Q: The target is a polysaccharide biosynthesis domain-containing protein from Bilateria.

Target sequence: MSNVSSGVDPSGLLEAAKTLSRPAEEFVNHQDVELQWAIKASEHMEIHFSLLKAVDPKFLKLTPVDQQLLEDFNVTFGKQVNLAKIDEIALKSEESKALWRDFCNRYQELVEDFNFATILRLDSSEDYSQENTTLVPRVQFLAIEIARNRFGLNDDIRRKFGSISATETQS

Starting minibinder: HFLTKEEIIEVLKKQREIARLQLEIFNNQFYGDDDEEFIKKAFEKIEKIMEEVYEVVKDAENADKLKKILEIQKFLYELLKR

This is the structural model for those sequences.
């Protein structure tokens, strides 16, 4: 049985050793993860805005636990966060970060990639742009955008930037 | 001008280092102690590497994907700075 690995396997071999060889050499595994993060963050930004342009945000489901995230957000932050236009300085204060770290950690087992750096718009009525964005953990992004959807703060995107669906409702 | 396979691999290695540093900055700012000296040095290193990548890819005809990655990395750089 041996081996598959011995045949083509220039380097290594079984266990840990093996996997290395080719793809391997330090270049691949660890570094691919970080570079893929940057690419995915940009793609996620584009996909999210495309959804907001195409569908009524009140019907968007972002996670299996949207309702739990929304209720937790309301209890934890109440009306302390201006969801329509987030104050980035306040968001990055130590007090805010401490609350958000605790919030995000509650979803470690419930949200895939719960702490993944994600691009969030500051003003919910505008497109992603360098001036209108910041980086936050995935759970923080989800809680904020779910609340924005449910409170109608994303409703104008389809009218401002959409192309077709708006006429379907008979203005 | 066309980049060789070796040159493409070297650029990707540099772009992975940029991404690694950007994630360390984010995690330091959000989860860590906000080590200002580390963050400053990380930004300086990112700036140097981004310039090195730009100089290699700017005139290359087979580097469209590498150029797009650099644009993404410049965007993320500005978000991390504030």

A: All structures and binding effects here are computed predictions, not experimental measurements.

Q: What do L12I, F26E and F30Y do to the starting binder?

A: The modelled interaction gets much weaker. Binder F26 lies against target A117, L135, V136 and P137, whereas glutamate only grazes A117. Y30 keeps target R101 and P137 but loses K97 and W100, and I12 reaches target V28. A charge facing a nonpolar patch is a plausible cause, though no change is isolated. The starting design remains the baseline.

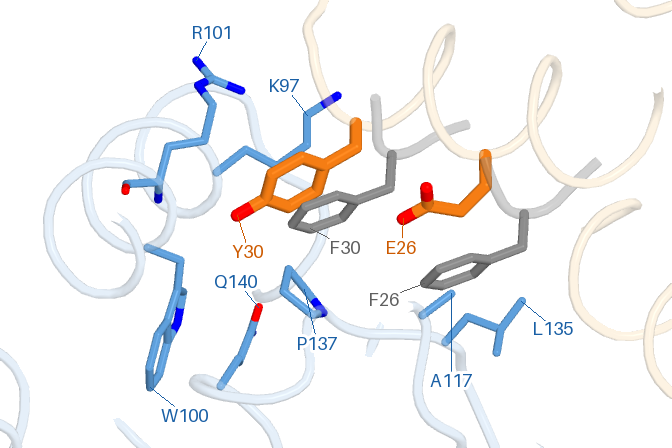
F30Y and F26E near target W100, R101, A117 and P137, with old side chains gray, new ones orange and target residues blue. These views use one predicted model apiece and draw its polar contacts as dashes; the description keeps to bonds found in a majority of the models.

Q: What about R16Q, in helix 1?

A: It is predicted to bind better and becomes the baseline. Arginine forms a salt bridge with target D32. Glutamine gives that up but still touches D32, and hydrogen-bonds to target E34 and the backbone of L35. The shorter, neutral amide appears to fit these polar groups better.

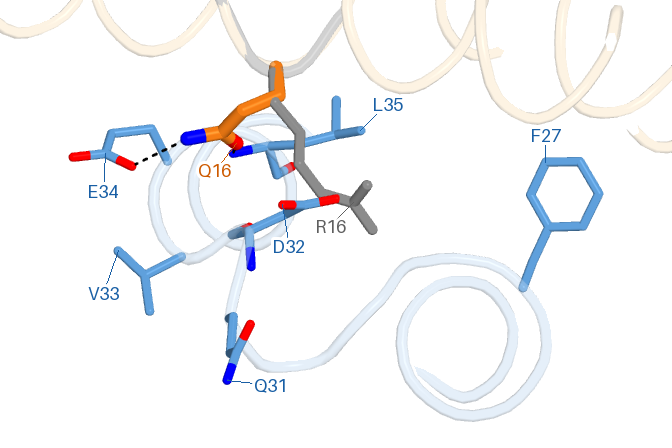
R16Q beside target D32, E34 and L35.

Q: How does F30N fare?

A: It is expected to reduce affinity greatly, so F30 stays. The ring contacts target W100, R101 and P137, with a backbone hydrogen bond to R101. Asparagine retains only P137, the binder shifts, and Q16 loses its hydrogen bonds. This small side chain probably cannot hold the site.

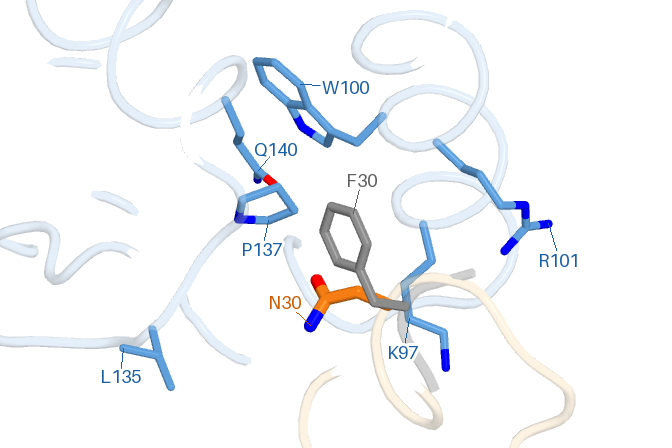
F30N among target W100, R101 and P137.

Q: And L66F, Q73S and F75L, all in helix 3?

A: The combination is predicted to be very harmful and is dropped. Binder F75 spans target M45, I119, S129, Q130 and T133, while leucine reaches only Q130. Position 66 has no lasting contact either way, and S73 loses a faint touch on target L35. The missing ring is the likeliest cause, but this trial cannot prove it.

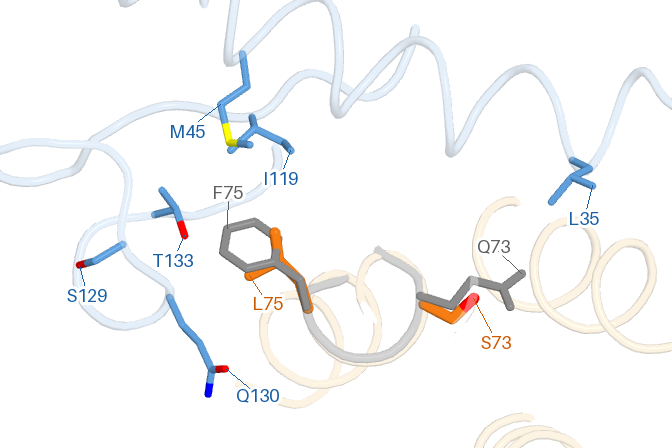
F75L and Q73S with target L35, M45, I119 and Q130.

Q: What comes of A19V, L23I and E78G?

A: The design is predicted to bind far worse, and the baseline holds. V19 adds contacts with target W37 and A38, I23 keeps target E34 and W37, and G78 nearly lets go of target Q130. Binder Q16 also loses its hydrogen bonds. Beta-branched residues and glycine are less suited to helices, which may contribute.

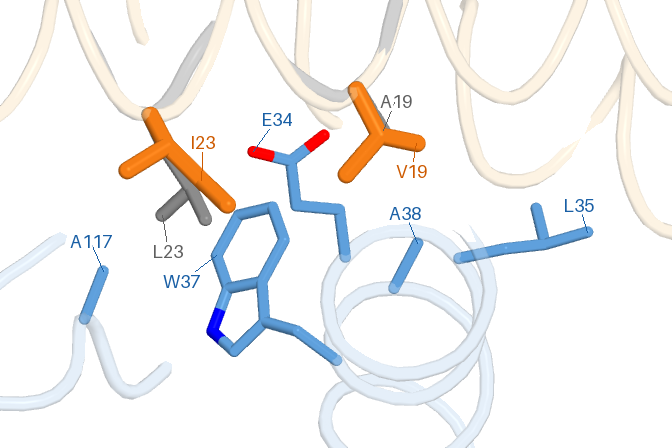
A19V and L23I facing target E34, L35, W37 and A38.

Q: What happens with E24D, F30E and R82K?

A: They are predicted to be harmless, but with no gain they are not adopted. E30 loses the ring's packing on target W100 and R101, yet keeps P137 and the backbone bond to R101, and forms a salt bridge with target K92. That charge pairing may compensate. Binder position 24 stays off the interface, and K82 preserves arginine's salt bridge with target E88.

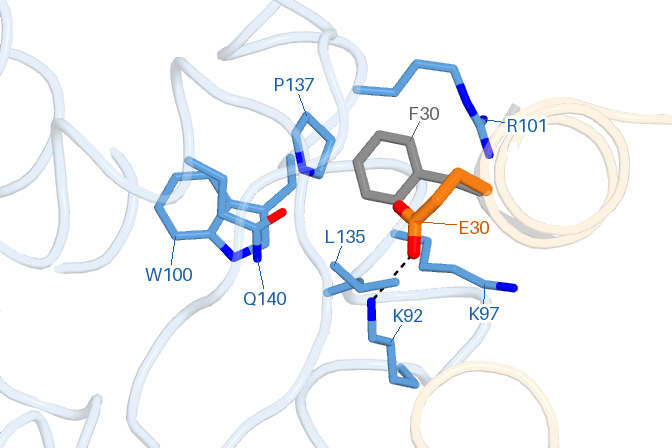
F30E with target K92, W100, R101 and P137.

Q: What does F26Y do?

A: Predicted binding is about the same, and F26 stays. Tyrosine still rests on target A117, L135 and V136, though no longer on P137. The patch seems to accept an added hydroxyl when the ring remains.

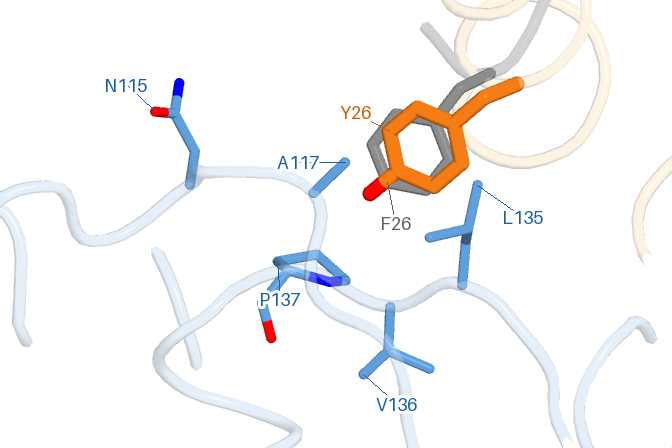
F26Y against target A117, L135, V136 and P137.

Q: How about K65Y, E78N and R82K?

A: The modelled interaction gets stronger, and all three enter the baseline. Binder K65 has no stable contact, whereas tyrosine lies against target A24, E25 and V28. Binder K5, I8 and L12 also gain contacts with target F27, A24 and V28, respectively. N78 stays on target Q130, and K82 keeps the salt bridge to E88. The wider interface may help, but no single change can take the credit.

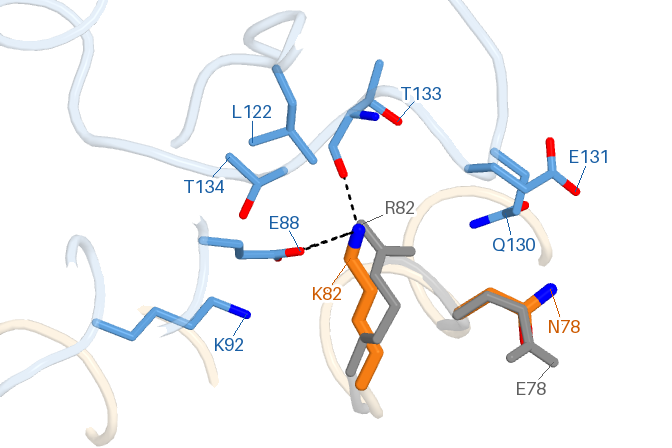
R82K and E78N near target E88, Q130 and T133.

Q: What is the effect of F30V, E61R and L76V?

A: They are expected to reduce affinity sharply and are discarded. V30 holds only target P137, as asparagine did. Binder L76 nestles among target W37, A38, I119 and L135, but valine reaches just W37. Loop position 61 stays clear of the target. Both valines are probably too short for their sites.

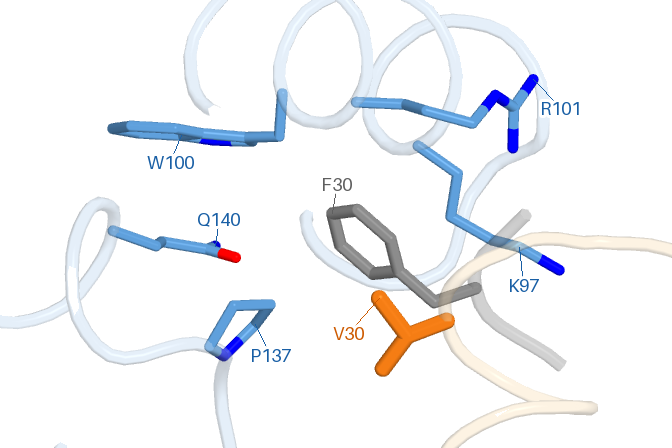
F30V near target K97, W100, R101 and P137.

Q: And F75L alone?

A: It is predicted to bind much worse, so F75 is kept. Leucine retains target M45 but loses I119, S129 and Q130, including the backbone hydrogen bond to Q130. Being hydrophobic is apparently not enough here: the site seems to need the ring's breadth and reach.

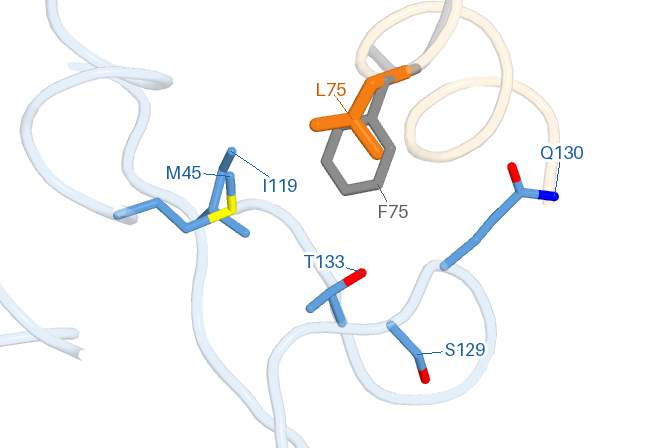
F75L among target M45, I119, S129 and Q130.

Q: What do Q22L, Y65K and K82R give?

A: The modelled interaction hardly changes, and the baseline stands. L22 touches target W37 just as glutamine does, and R82 keeps the salt bridge to target E88. K65 gives up all of tyrosine's contacts, which casts doubt on Y65 as the source of the earlier gain, unless the other changes mask its loss.

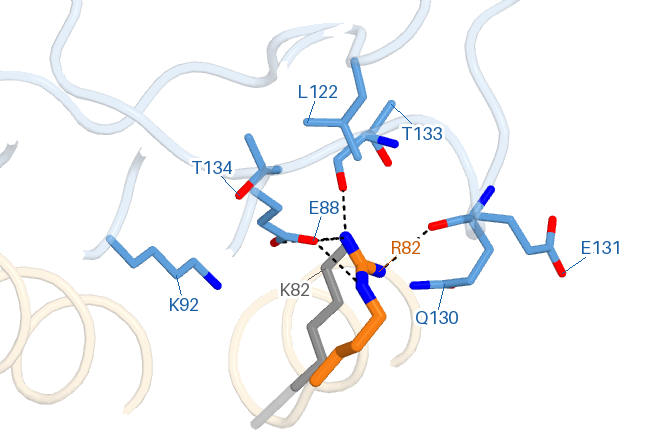
K82R beside target E88, Q130 and T133.

Q: What about K82R by itself?

A: It is predicted to be neutral, and K82 stays. Both residues pair with target E88 and hydrogen-bond to the backbone of T133. Arginine's added bond to the backbone of target Q130 brings no evident benefit, so either positive side chain seems to serve.

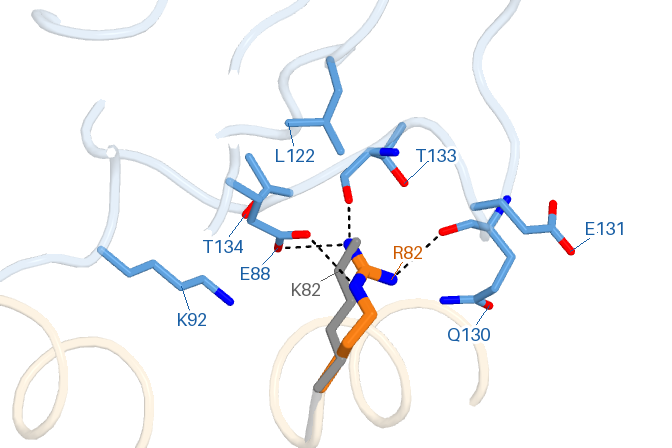
K82R with target E88, Q130 and T133.

Q: How do I8A, Q16Y and K82H turn out?

A: The modelled interaction becomes far weaker, and none is kept. A8 loses isoleucine's hold on target A24 and F27. Y16 touches target L13, Q31, D32 and L35 but lacks glutamine's hydrogen bonds, while H82 trades the salt bridge with target E88 for a hydrogen bond. The binder also shifts, and any of these losses could be responsible.

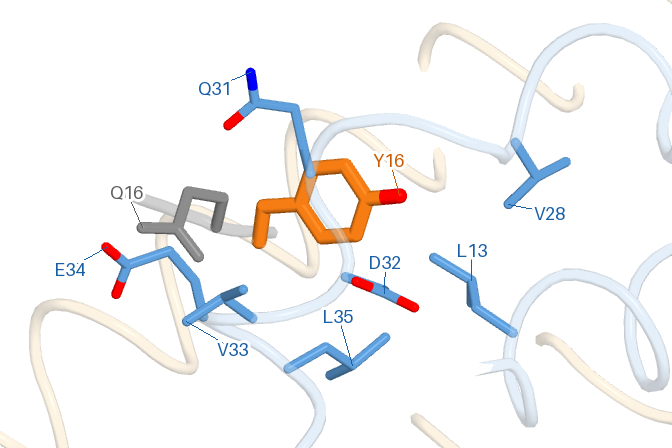
Q16Y near target L13, Q31, D32, E34 and L35.

Q: And Q22Y, E61M and I72M?

A: They are predicted to be strongly harmful, leaving the baseline in place. Y22 still meets target W37, and M61 has no lasting contact. Binder I72 sits on target A38 and S42, whereas methionine lies on A38 and I39, and binder I69 loses I39. Helix 3 may be less well seated, but these modest differences do not clearly explain so large a drop.

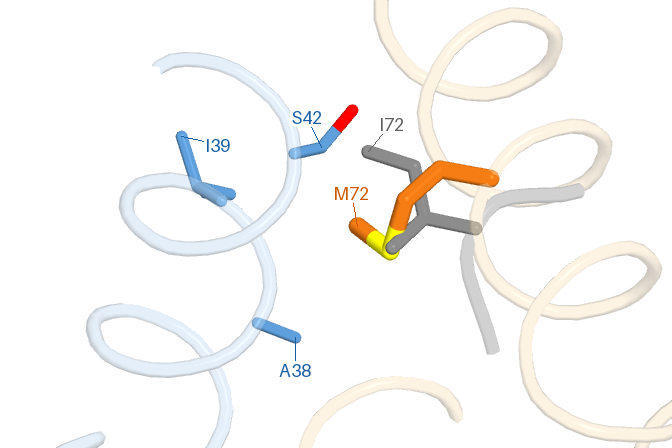
I72M against target A38, I39 and S42.

Q: What does Q29W do?

A: It is expected to reduce affinity and is not adopted. Tryptophan keeps the backbone hydrogen bond to target K97 and adds contact with K92. Farther along helix 1, however, binder I8 loses target A24 and F27, and Q16 loses its bond to target E34. The bulky ring may gain local contact by unsettling the rest of the helix.

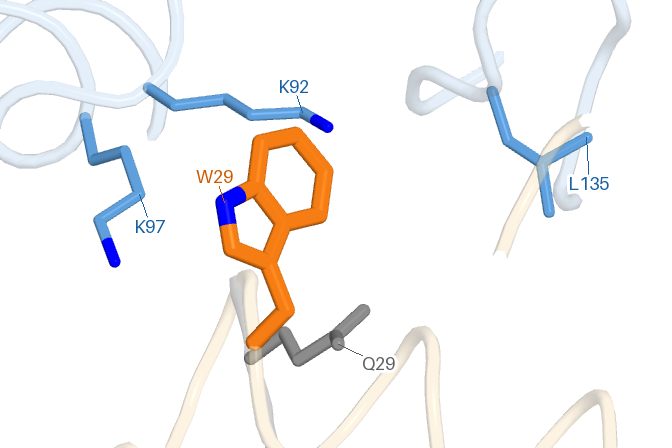
Q29W beside target K92 and K97.

Q: Which design is best overall?

A: The one carrying R16Q, K65Y, E78N and R82K. It is predicted to bind far better than the start, with a confidently modelled interface.

Final sequence: HFLTKEEIIEVLKKQQEIARLQLEIFNNQFYGDDDEEFIKKAFEKIEKIMEEVYEVVKDAENADYLKKILEIQKFLYNLLKK

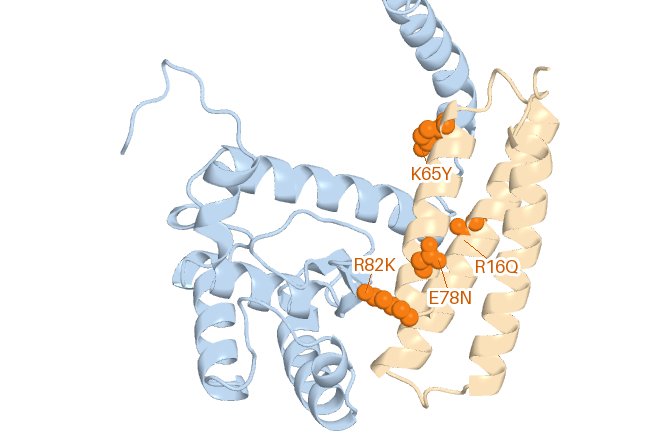
The final complex, with the target pale blue, the binder pale orange and side chains that differ from the start as orange spheres.

Q: What does this target want from a binder?

A: The predictions favor an interface carried by helices 1 and 3. The clearest preferences are glutamine at binder position 16, hydrogen-bonding to target E34 and L35, and phenylalanine at 75, reaching across target M45, I119 and Q130. Position 26 suits phenylalanine or tyrosine against target A117, L135 and V136. Position 30 suits phenylalanine by target W100, R101 and P137, although glutamate paired with target K92 is tolerated in one combination. Lysine or arginine at 82 complements target E88.

Evidence from combined changes also supports keeping binder I8, I72 and L76 on their largely nonpolar patches. Y65 and N78 belong to the best design, but their separate value is unsettled.

The predictions argue against leucine at 75, asparagine at 30 and tryptophan at 29, and less certainly against glutamate at 26, valine at 30 or 76, and helix-disfavoring residues at 19, 23 and 78. An added contact is worth little if it costs established ones elsewhere.